The target is the sulfur reduction protein DsrE.

Target sequence: MESDKLKVVFHLDLDDTPTLMLALKFINNLFKDVGQENAEVAVLANAFAVKLFVKDSNTKFKEQLENLHNWGVKFYVCNNALNTHCIDKSAIFEFCEIVPAGITKLIELQKEGYAYVKT

Starting binder sequence: SEEEEEEEEMIFIFEFFVDELEDEMAENGGKDKEANEKIYDRLLDMMQDVFEERGLGEDFEENEEEFTKVYEELQ

Structure prediction before any mutation:
């Protein structure tokens, strides 16, 4: 078995600071329990949650999110949702990956063995 | 009840920042007092912002006192 890692995608669809904080807490708990090298973590934001990843609107969590990205966490942001909210891709944290459709990415990740967690 | 939900949210926010304080001091501050003070100041400011965003600003002062006690114990 090439990968013995636990794989998880945290799905955010609300512009809600406590919901983001809960996902971050779960990620930290997972890394502490199994070791960072033994987990593959993704966060996917669609709908209103894309606003949580706007550079100028959510500066207080920037450092923590960037640190998690440096630890290997992948942050996916739905482009369809950005268009719906009239948010330019350039306004999103640079460490985020913009995907055409968040729902498609969620399905793809789950087909790759990621457990789905909605906070 | 709404009062119970607000208390649970307040505890969640407080514990979130205590956990971050413990982690950052262990990983980045260690015995460096200046680094630890910067970590403490930043996290306290963030906790205040979240309390105010969530309408819990009146509860911040007591949580600040408890947060400071945790910081002093970690040193």
């Amino acid at each position: 078995m090439e990968s013995d890692k636990l794989k998880v995608v945290f799905h955010l669809d609300l512009d809600d600071t406590p919901t983001l904080m809960l996902a971050l807490k779960f990620i930290n708990n997972l890394f502490k329990d199994v070791g960072q090298e033994n987990a593959e973590v993704a966060v996917l934001a669609n709908a209103f949650a894309v606003k949580l990843f706007v550079k100028d609107s959510n500066t207080k969590f920037k450092e923590q999110l960037e640190n998690l990205h440096n630890w290997g966490v992948k942050f996916y942001v739905c482009n369809n949702a950005l268009n719906t909210h009239c948010i330019d891709k350039s306004a999103i944290f640079e460490f985020c990956e913009i995907v055409p459709a968040g729902i498609t990415k969620l399905i793809e990740l789950q087909k790759e063995g990621y457990a789905y967690v909605k906070t | 009840s709404e009062e119970e939900e607000e208390e649970e949210e307040m505890i969640f926010i407080f514990e979130f920042f205590v956990d971050e304080l413990e982690d950052e001091m262990a990983e980045n501050g260690g015995k460096d007092k200046e680094a630890n003070e910067k970590i403490y100041d930043r996290l306290l400011d963030m906790m205040q912002d979240v309390f105010e965003e969530r309408g819990l600003g009146e509860d911040f002062e007591e949580n600040e006192e408890e947060f400071t006690k945790v910081y002093e114990e970690l040193q």

All structures and binding outcomes here are computed predictions, and none has been measured in an experiment.

The starting binder is the first reference, and the first variant gives it tryptophan in place of Asp23, arginine in place of Met46 and tyrosine in place of Asp49. The modelled interface deteriorates sharply, leaving no reliable pose. In the reference, Asp23 forms a salt bridge with target Lys32, and Met46 rests on target Lys60 and Phe61. Removing two acids near lysines while adding a positive charge may be the problem.

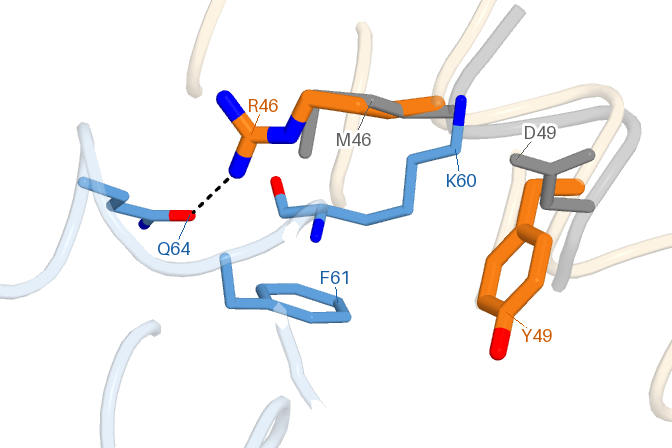
Arginine in place of Met46 and tyrosine in place of Asp49 near target Lys60 and Phe61, with old side chains gray, new ones orange and target residues blue. Dashes in these pictures mark polar contacts in a single prediction; the text goes by what most predictions agree on, which may be fewer bonds.

Next come leucine in place of Glu9, arginine in place of Glu27, aspartate in place of Asn63 and phenylalanine in place of Tyr71. The modelled interface holds about level. Leu9 lies against target Pro18, which glutamate only grazed, but binder Phe16 loses target Leu24. Position 27 still only brushes target Trp71, and the two helix 3 positions make no lasting contact. The reference stays.

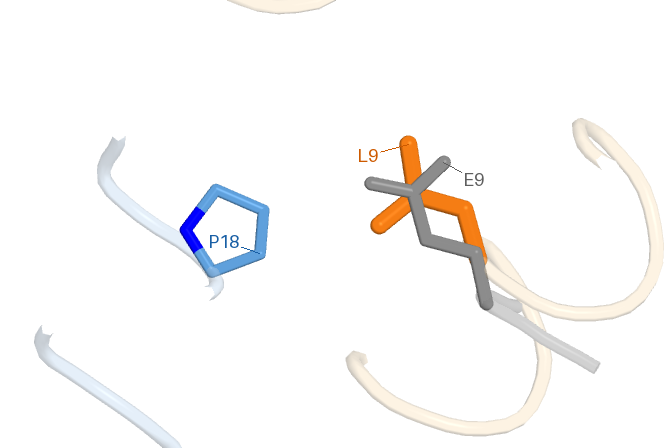
Leucine in place of Glu9, beside target Pro18.

With alanine in place of Ile13, isoleucine in place of Phe16 and valine in place of Arg54, the modelled interface deteriorates greatly. The binder cannot be placed with confidence. Ile13 and Phe16, on helix 1, normally both cover target Met21, so shrinking them together may expose that hydrophobic patch. Arg54's salt bridge to target Asp16 is also removed.

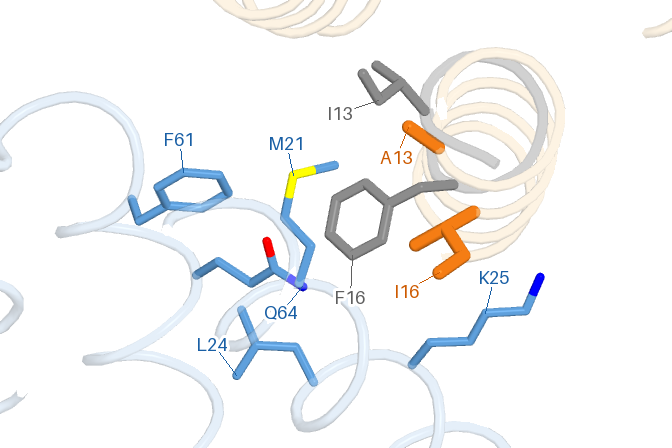
Isoleucine in place of Phe16 and alanine in place of Ile13, overlaid on the reference pose near target Met21, Leu24 and Phe61.

Valine in place of Phe16 is tried alone, and the modelled interface deteriorates severely, with no dependable pose. In the reference, the ring spans target Met21, Leu24 and Phe61. Valine is also hydrophobic, but is probably too short to bridge them.

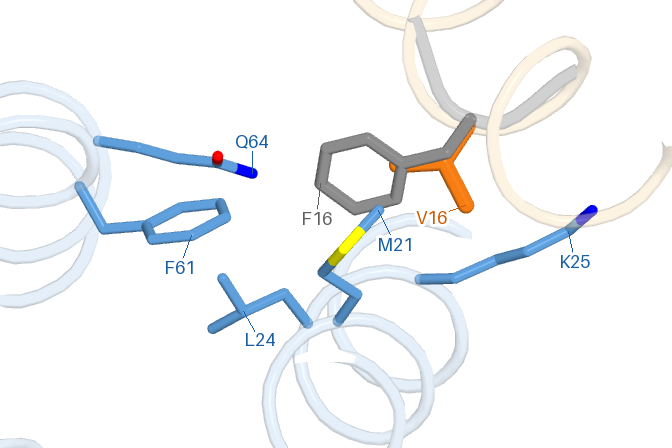
Valine in place of Phe16, overlaid on the reference pose near target Met21, Leu24 and Phe61.

Another variant has isoleucine in place of Phe16, tyrosine in place of Phe17 and serine in place of Asp23. The modelled interface deteriorates markedly, and the pose is uncertain. Losing the Phe16 ring could suffice, although the salt bridge from Asp23 to target Lys32 also goes. Phe17 had only skimmed target Met21.

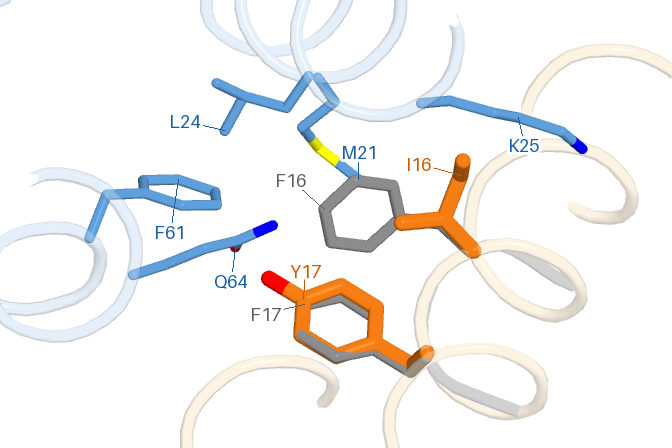
Isoleucine in place of Phe16 and tyrosine in place of Phe17, overlaid on the reference pose near target Met21, Leu24 and Phe61.

Leucine in place of Glu9 is combined with threonine in place of Glu20, asparagine in place of Asp23 and lysine in place of Glu73. The modelled interface deteriorates. Thr20 lacks glutamate's hydrogen bonds to target Asn28 and Gln64, and neutral Asn23 cannot form the salt bridge to target Lys32. These losses seem to outweigh new packing, including Leu9 on target Pro18. Position 73 stays off the interface.

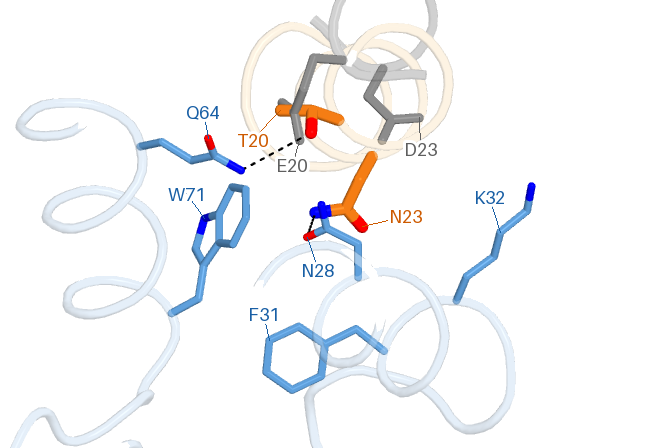
Threonine in place of Glu20 and asparagine in place of Asp23, near target Asn28, Lys32 and Gln64.

Helix 2 receives histidine in place of Val50, tyrosine in place of Glu53 and methionine in place of Arg54. Here the modelled interface deteriorates steeply, and no trustworthy pose emerges. In the reference, Val50 sits against target Thr17 and Lys60, while Glu53 hydrogen-bonds to the first and pairs with the charge of the second. Two bulky rings may fit that spot poorly.

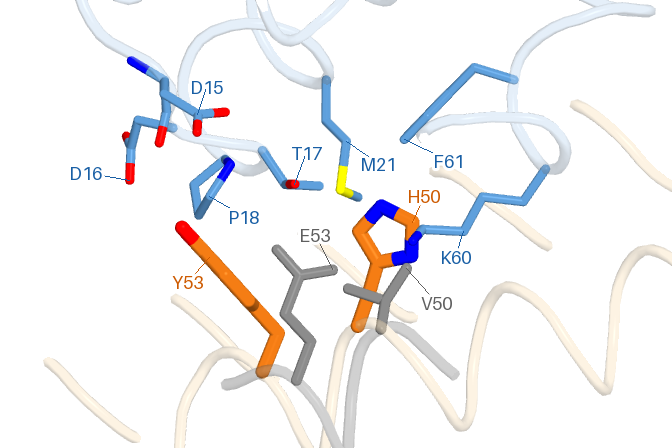
Histidine in place of Val50 and tyrosine in place of Glu53, near target Thr17, Met21 and Lys60.

With serine in place of Glu15, leucine in place of Phe17 and phenylalanine in place of Arg42, the modelled interface deteriorates greatly. The binder has no settled position. Glu15 and Phe17 had little or no contact with the target, which suggests that losing Arg42's salt bridge to target Glu63 matters, though that mutation is not isolated.

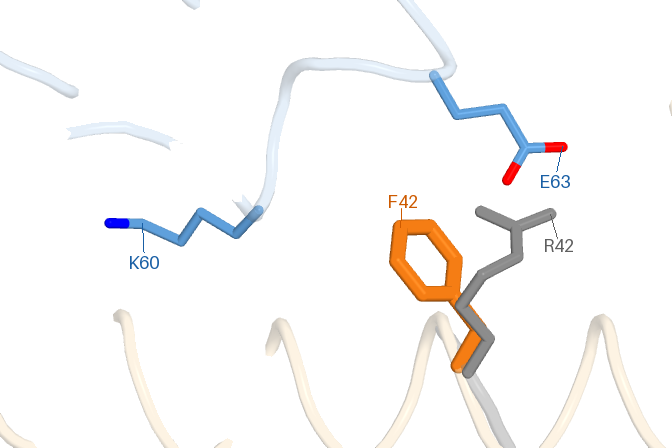
Phenylalanine in place of Arg42, overlaid on the reference pose near target Lys60 and Glu63.

A single mutation on helix 2 puts leucine in place of Arg54, and the modelled interface improves. The salt bridge to target Asp16 disappears, while contact with target Pro18 remains. A nonpolar side chain plausibly suits the proline ring better, and an exposed salt bridge often contributes little because water competes for both charges. This variant becomes the reference.

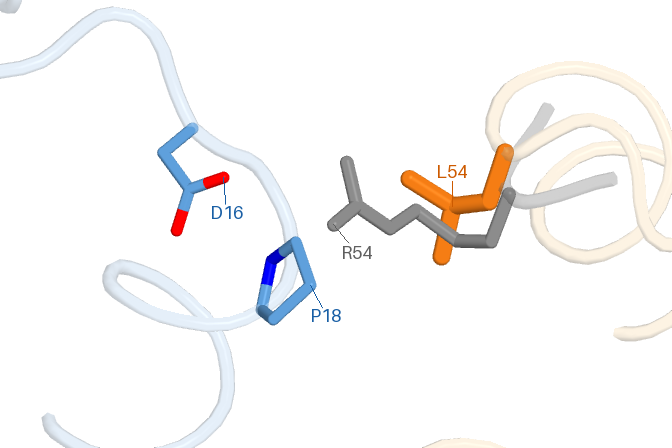
Leucine in place of Arg54, near target Asp16 and Pro18.

Helix 1 then takes leucine in place of Glu9 and alanine in place of both Met10 and Ile13. The modelled interface is essentially unchanged. Leu9 gains target Pro18, Ala13 nearly lets go of target Met21, and binder Val50 loses target Thr17, so gains and losses may cancel. Position 10 has no lasting contact either way. The mutations are not kept.

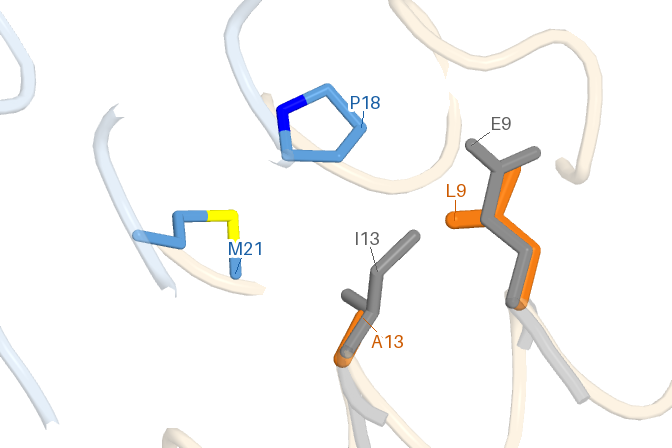
Leucine in place of Glu9 and alanine in place of Ile13, near target Pro18 and Met21.

When leucine in place of Glu9 comes with methionine in place of Glu27 and glutamate in place of Asp49, the modelled interface improves. Glu49, one carbon longer, lies against target Lys60, which aspartate hardly reached. Leu9 again meets target Pro18, and Met27 has no steady partner. The extra reach at 49 is a plausible contributor, but is not tested alone. All three mutations carry forward.

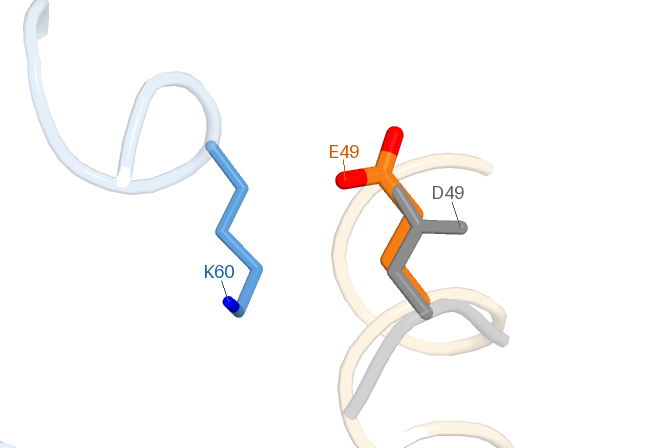
Glutamate in place of Asp49, beside target Lys60.

The next variant carries alanine in place of Ile13, leucine in place of Asn28 and aspartate in place of Asn63. The modelled interface improves. The mutated residues explain little directly: Ala13 largely gives up target Met21, Leu28 only grazes target Asn67, and Asp63 is off the interface. Elsewhere, binder Glu20, Met27 and Val50 gain packing against target Gln64, Trp71 and Met21, respectively, while Phe16 loses target Phe61 and Val50 loses target Thr17. The binder may be settling a little differently. This is the new reference.

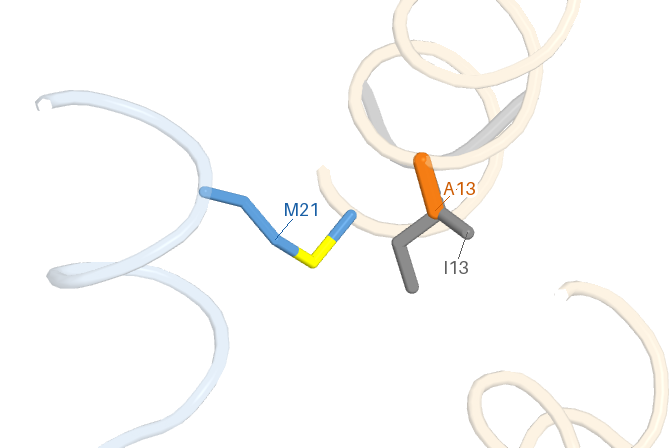
Alanine in place of Ile13, beside target Met21.

Glutamine in place of Leu28, isoleucine in place of Met46 and lysine in place of Val50 are tried together. The modelled interface deteriorates drastically, with no reliable pose. Met46 and Val50 both lie against target Lys60 and Phe61 in the reference. Lysine at 50 would put a charge on a hydrophobic patch and beside another lysine, which is probably unfavorable.

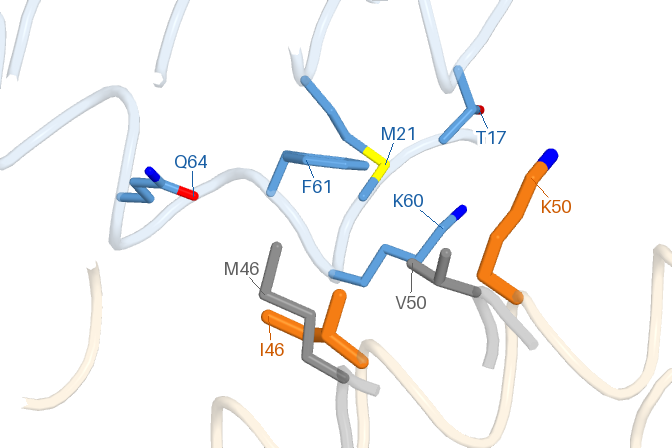
Lysine in place of Val50 and isoleucine in place of Met46, overlaid on the reference pose near target Met21, Lys60 and Phe61.

With asparagine in place of Leu28, aspartate in place of Glu49 and threonine in place of Leu54, the modelled interface deteriorates sharply. Asn28 has no lasting contact, and Asp49 scarcely reaches target Lys60. Thr54 still meets target Pro18, but binder Phe12 no longer does. Thinner coverage of both the proline and the lysine may account for the decline.

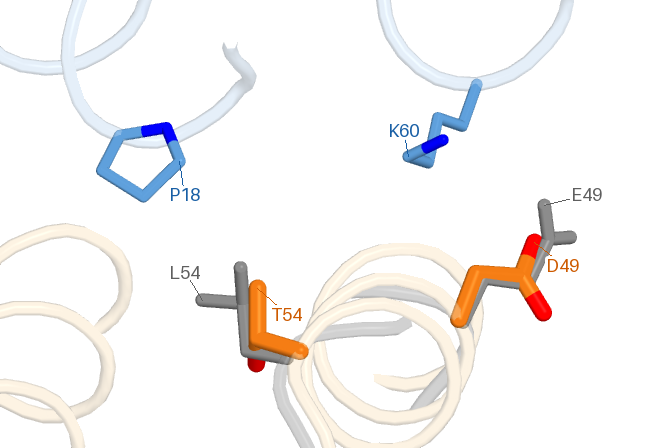
Threonine in place of Leu54 and aspartate in place of Glu49, near target Pro18 and Lys60.

A further variant brings lysine in place of Glu6, isoleucine in place of Ala13, glutamine in place of Met27 and arginine in place of Glu64. The modelled interface deteriorates. Ile13 regains target Met21 and binder Phe16 regains target Phe61, but binder Phe12 loses target Pro18. Gln27 keeps target Trp71, and positions 6 and 64 make no steady contact. Bulk at 13 may shift helix 1, though the two charge reversals could also matter.

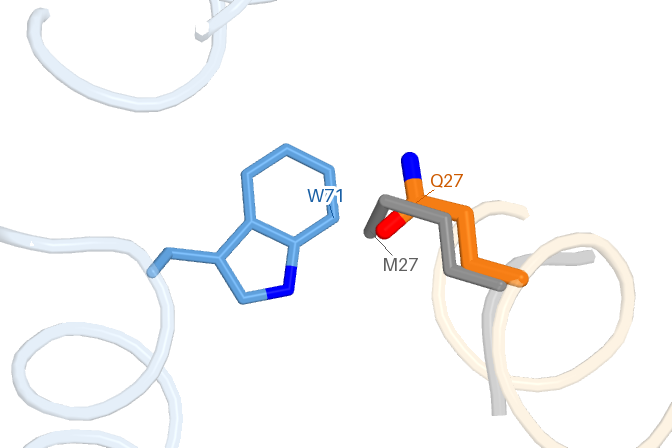
Glutamine in place of Met27, beside target Trp71.

On its own, glutamine in place of Met27 leaves the modelled interface about the same. Either side chain can lie against target Trp71, so the previous decline probably involves the other mutations. The reference keeps Met27.

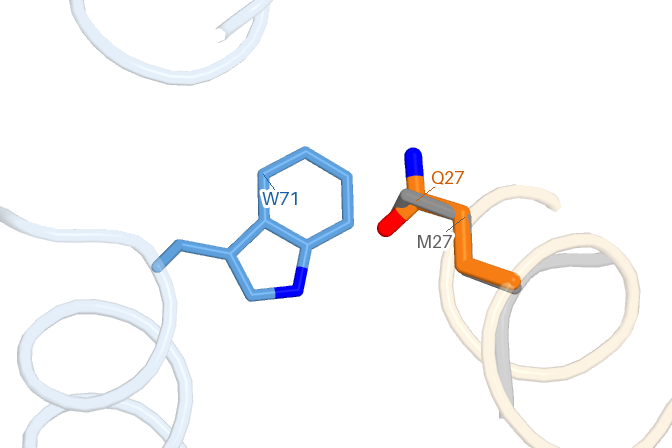
Glutamine in place of Met27 as a single mutation, beside target Trp71.

Phenylalanine in place of Ala13 is joined by leucine in place of Glu24 and lysine in place of Leu28. The modelled interface deteriorates severely, and the binder's placement becomes uncertain. The old contacts were faint, Ala13 with target Met21 and the other two with target Asn67, so their loss explains little. Crowding by a ring at 13 is one possibility.

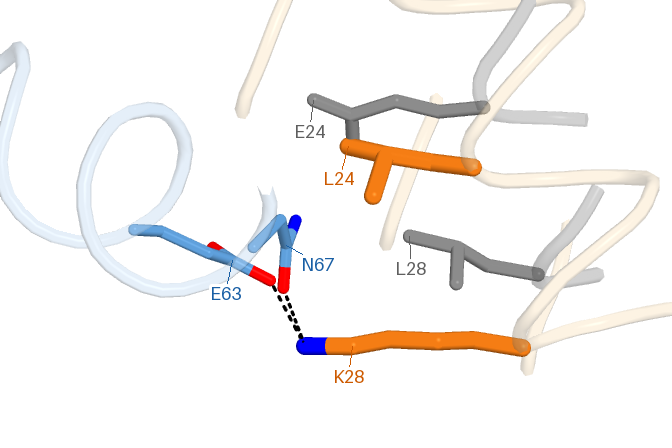
Lysine in place of Leu28 and leucine in place of Glu24, near target Glu63 and Asn67.

With asparagine in place of Asp23, isoleucine in place of Val50, aspartate in place of Gly57 and lysine in place of Thr68, the modelled interface improves. Ile50 keeps valine's contacts with target Met21, Lys60 and Phe61, and its extra carbon may fill the space better. Position 23 gives up the salt bridge to target Lys32, but binder Asp19 takes it over. Binder Leu28 gains target Trp71, Leu9 leaves target Pro18, and positions 57 and 68 stay off the interface. No mutation is isolated, and all four enter the reference.

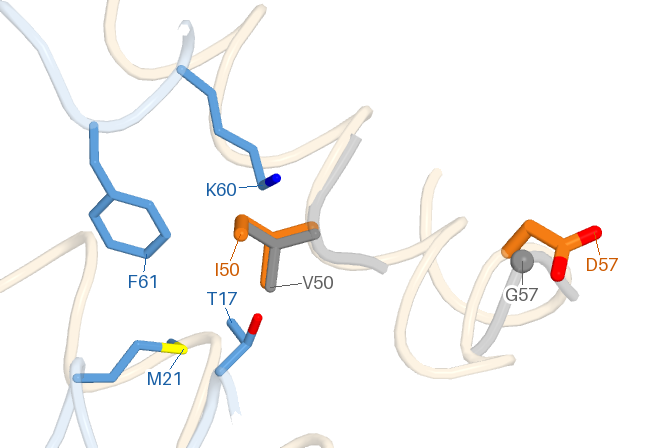
Isoleucine in place of Val50 and aspartate in place of Gly57, shown with target Met21, Lys60 and Phe61.

Histidine in place of Phe12 comes with valine in place of Ala13, leucine in place of Glu20 and histidine in place of Arg42. The modelled interface deteriorates greatly, leaving no dependable pose. Several losses probably add up. Histidine is a more polar partner than phenylalanine for target Pro18, Met21 and Leu22. Leucine's side chain cannot hydrogen-bond to target Asn28 and Gln64, and mostly neutral His42 is unlikely to keep the salt bridge to target Glu63.

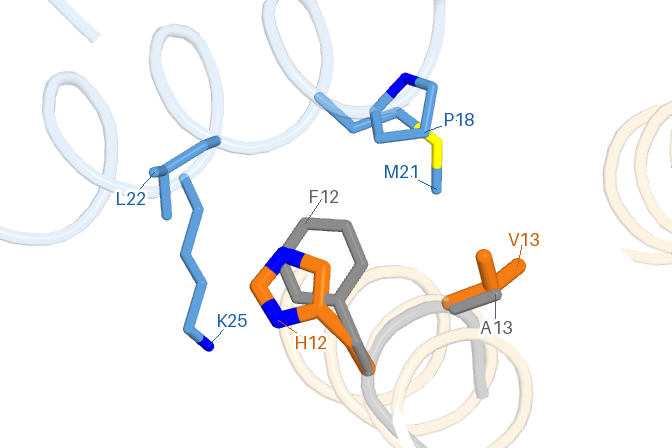
Histidine in place of Phe12 and valine in place of Ala13, overlaid on the reference pose near target Pro18, Met21 and Leu22.

The best design is the reference that carries Leu9, Ala13, Asn23, Met27, Leu28, Glu49, Ile50, Leu54, Asp57, Asp63 and Lys68. Its modelled interface improves greatly on that of the starting binder and is predicted with confidence.

Final binder sequence: SEEEEEEELMIFAFEFFVDELENEMAMLGGKDKEANEKIYDRLLDMMQEIFEELGLDEDFEEDEEEFKKVYEELQ

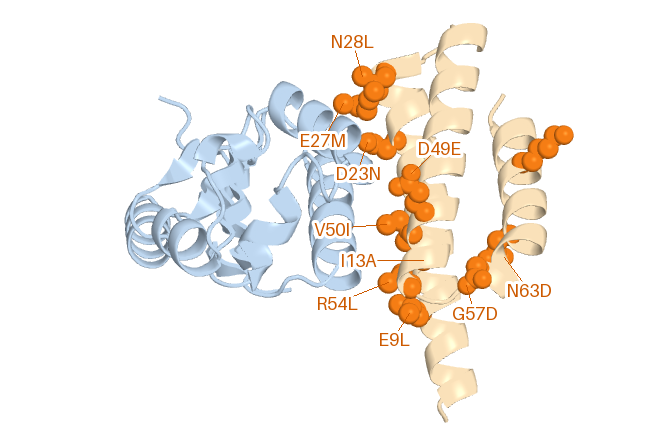
The whole final complex, with the target pale blue, the binder pale orange and side chains that differ from the start as orange spheres.

Against DsrE, the predictions favor a hydrophobic center shared between two binder helices. On helix 1, aromatic Phe12 covers target Pro18, Met21 and Leu22, and Phe16 covers target Met21 and Leu24. Small alanine fits at 13, while Met27 and Leu28 meet target Trp71, with glutamine serving about equally at 27. On helix 2, nonpolar Met46 and Ile50 rest on target Lys60 and Phe61, and Leu54 on target Pro18.

Around that center, they favor complementary polar side chains: Asp19 for target Lys32, Glu20 for target Asn28 and Gln64, Arg42 for target Glu63, and glutamates at 49 and 53 for target Lys60, with Glu53 also hydrogen-bonding to target Thr17.

The clearest predicted preferences, each from a single mutation, are phenylalanine over valine at binder position 16 and leucine over arginine at 54. Combined mutations suggest, less firmly, avoiding polar or charged side chains at 12, 46 and 50, a large ring at 13, and loss of the polar contacts at 20, 42 and 53.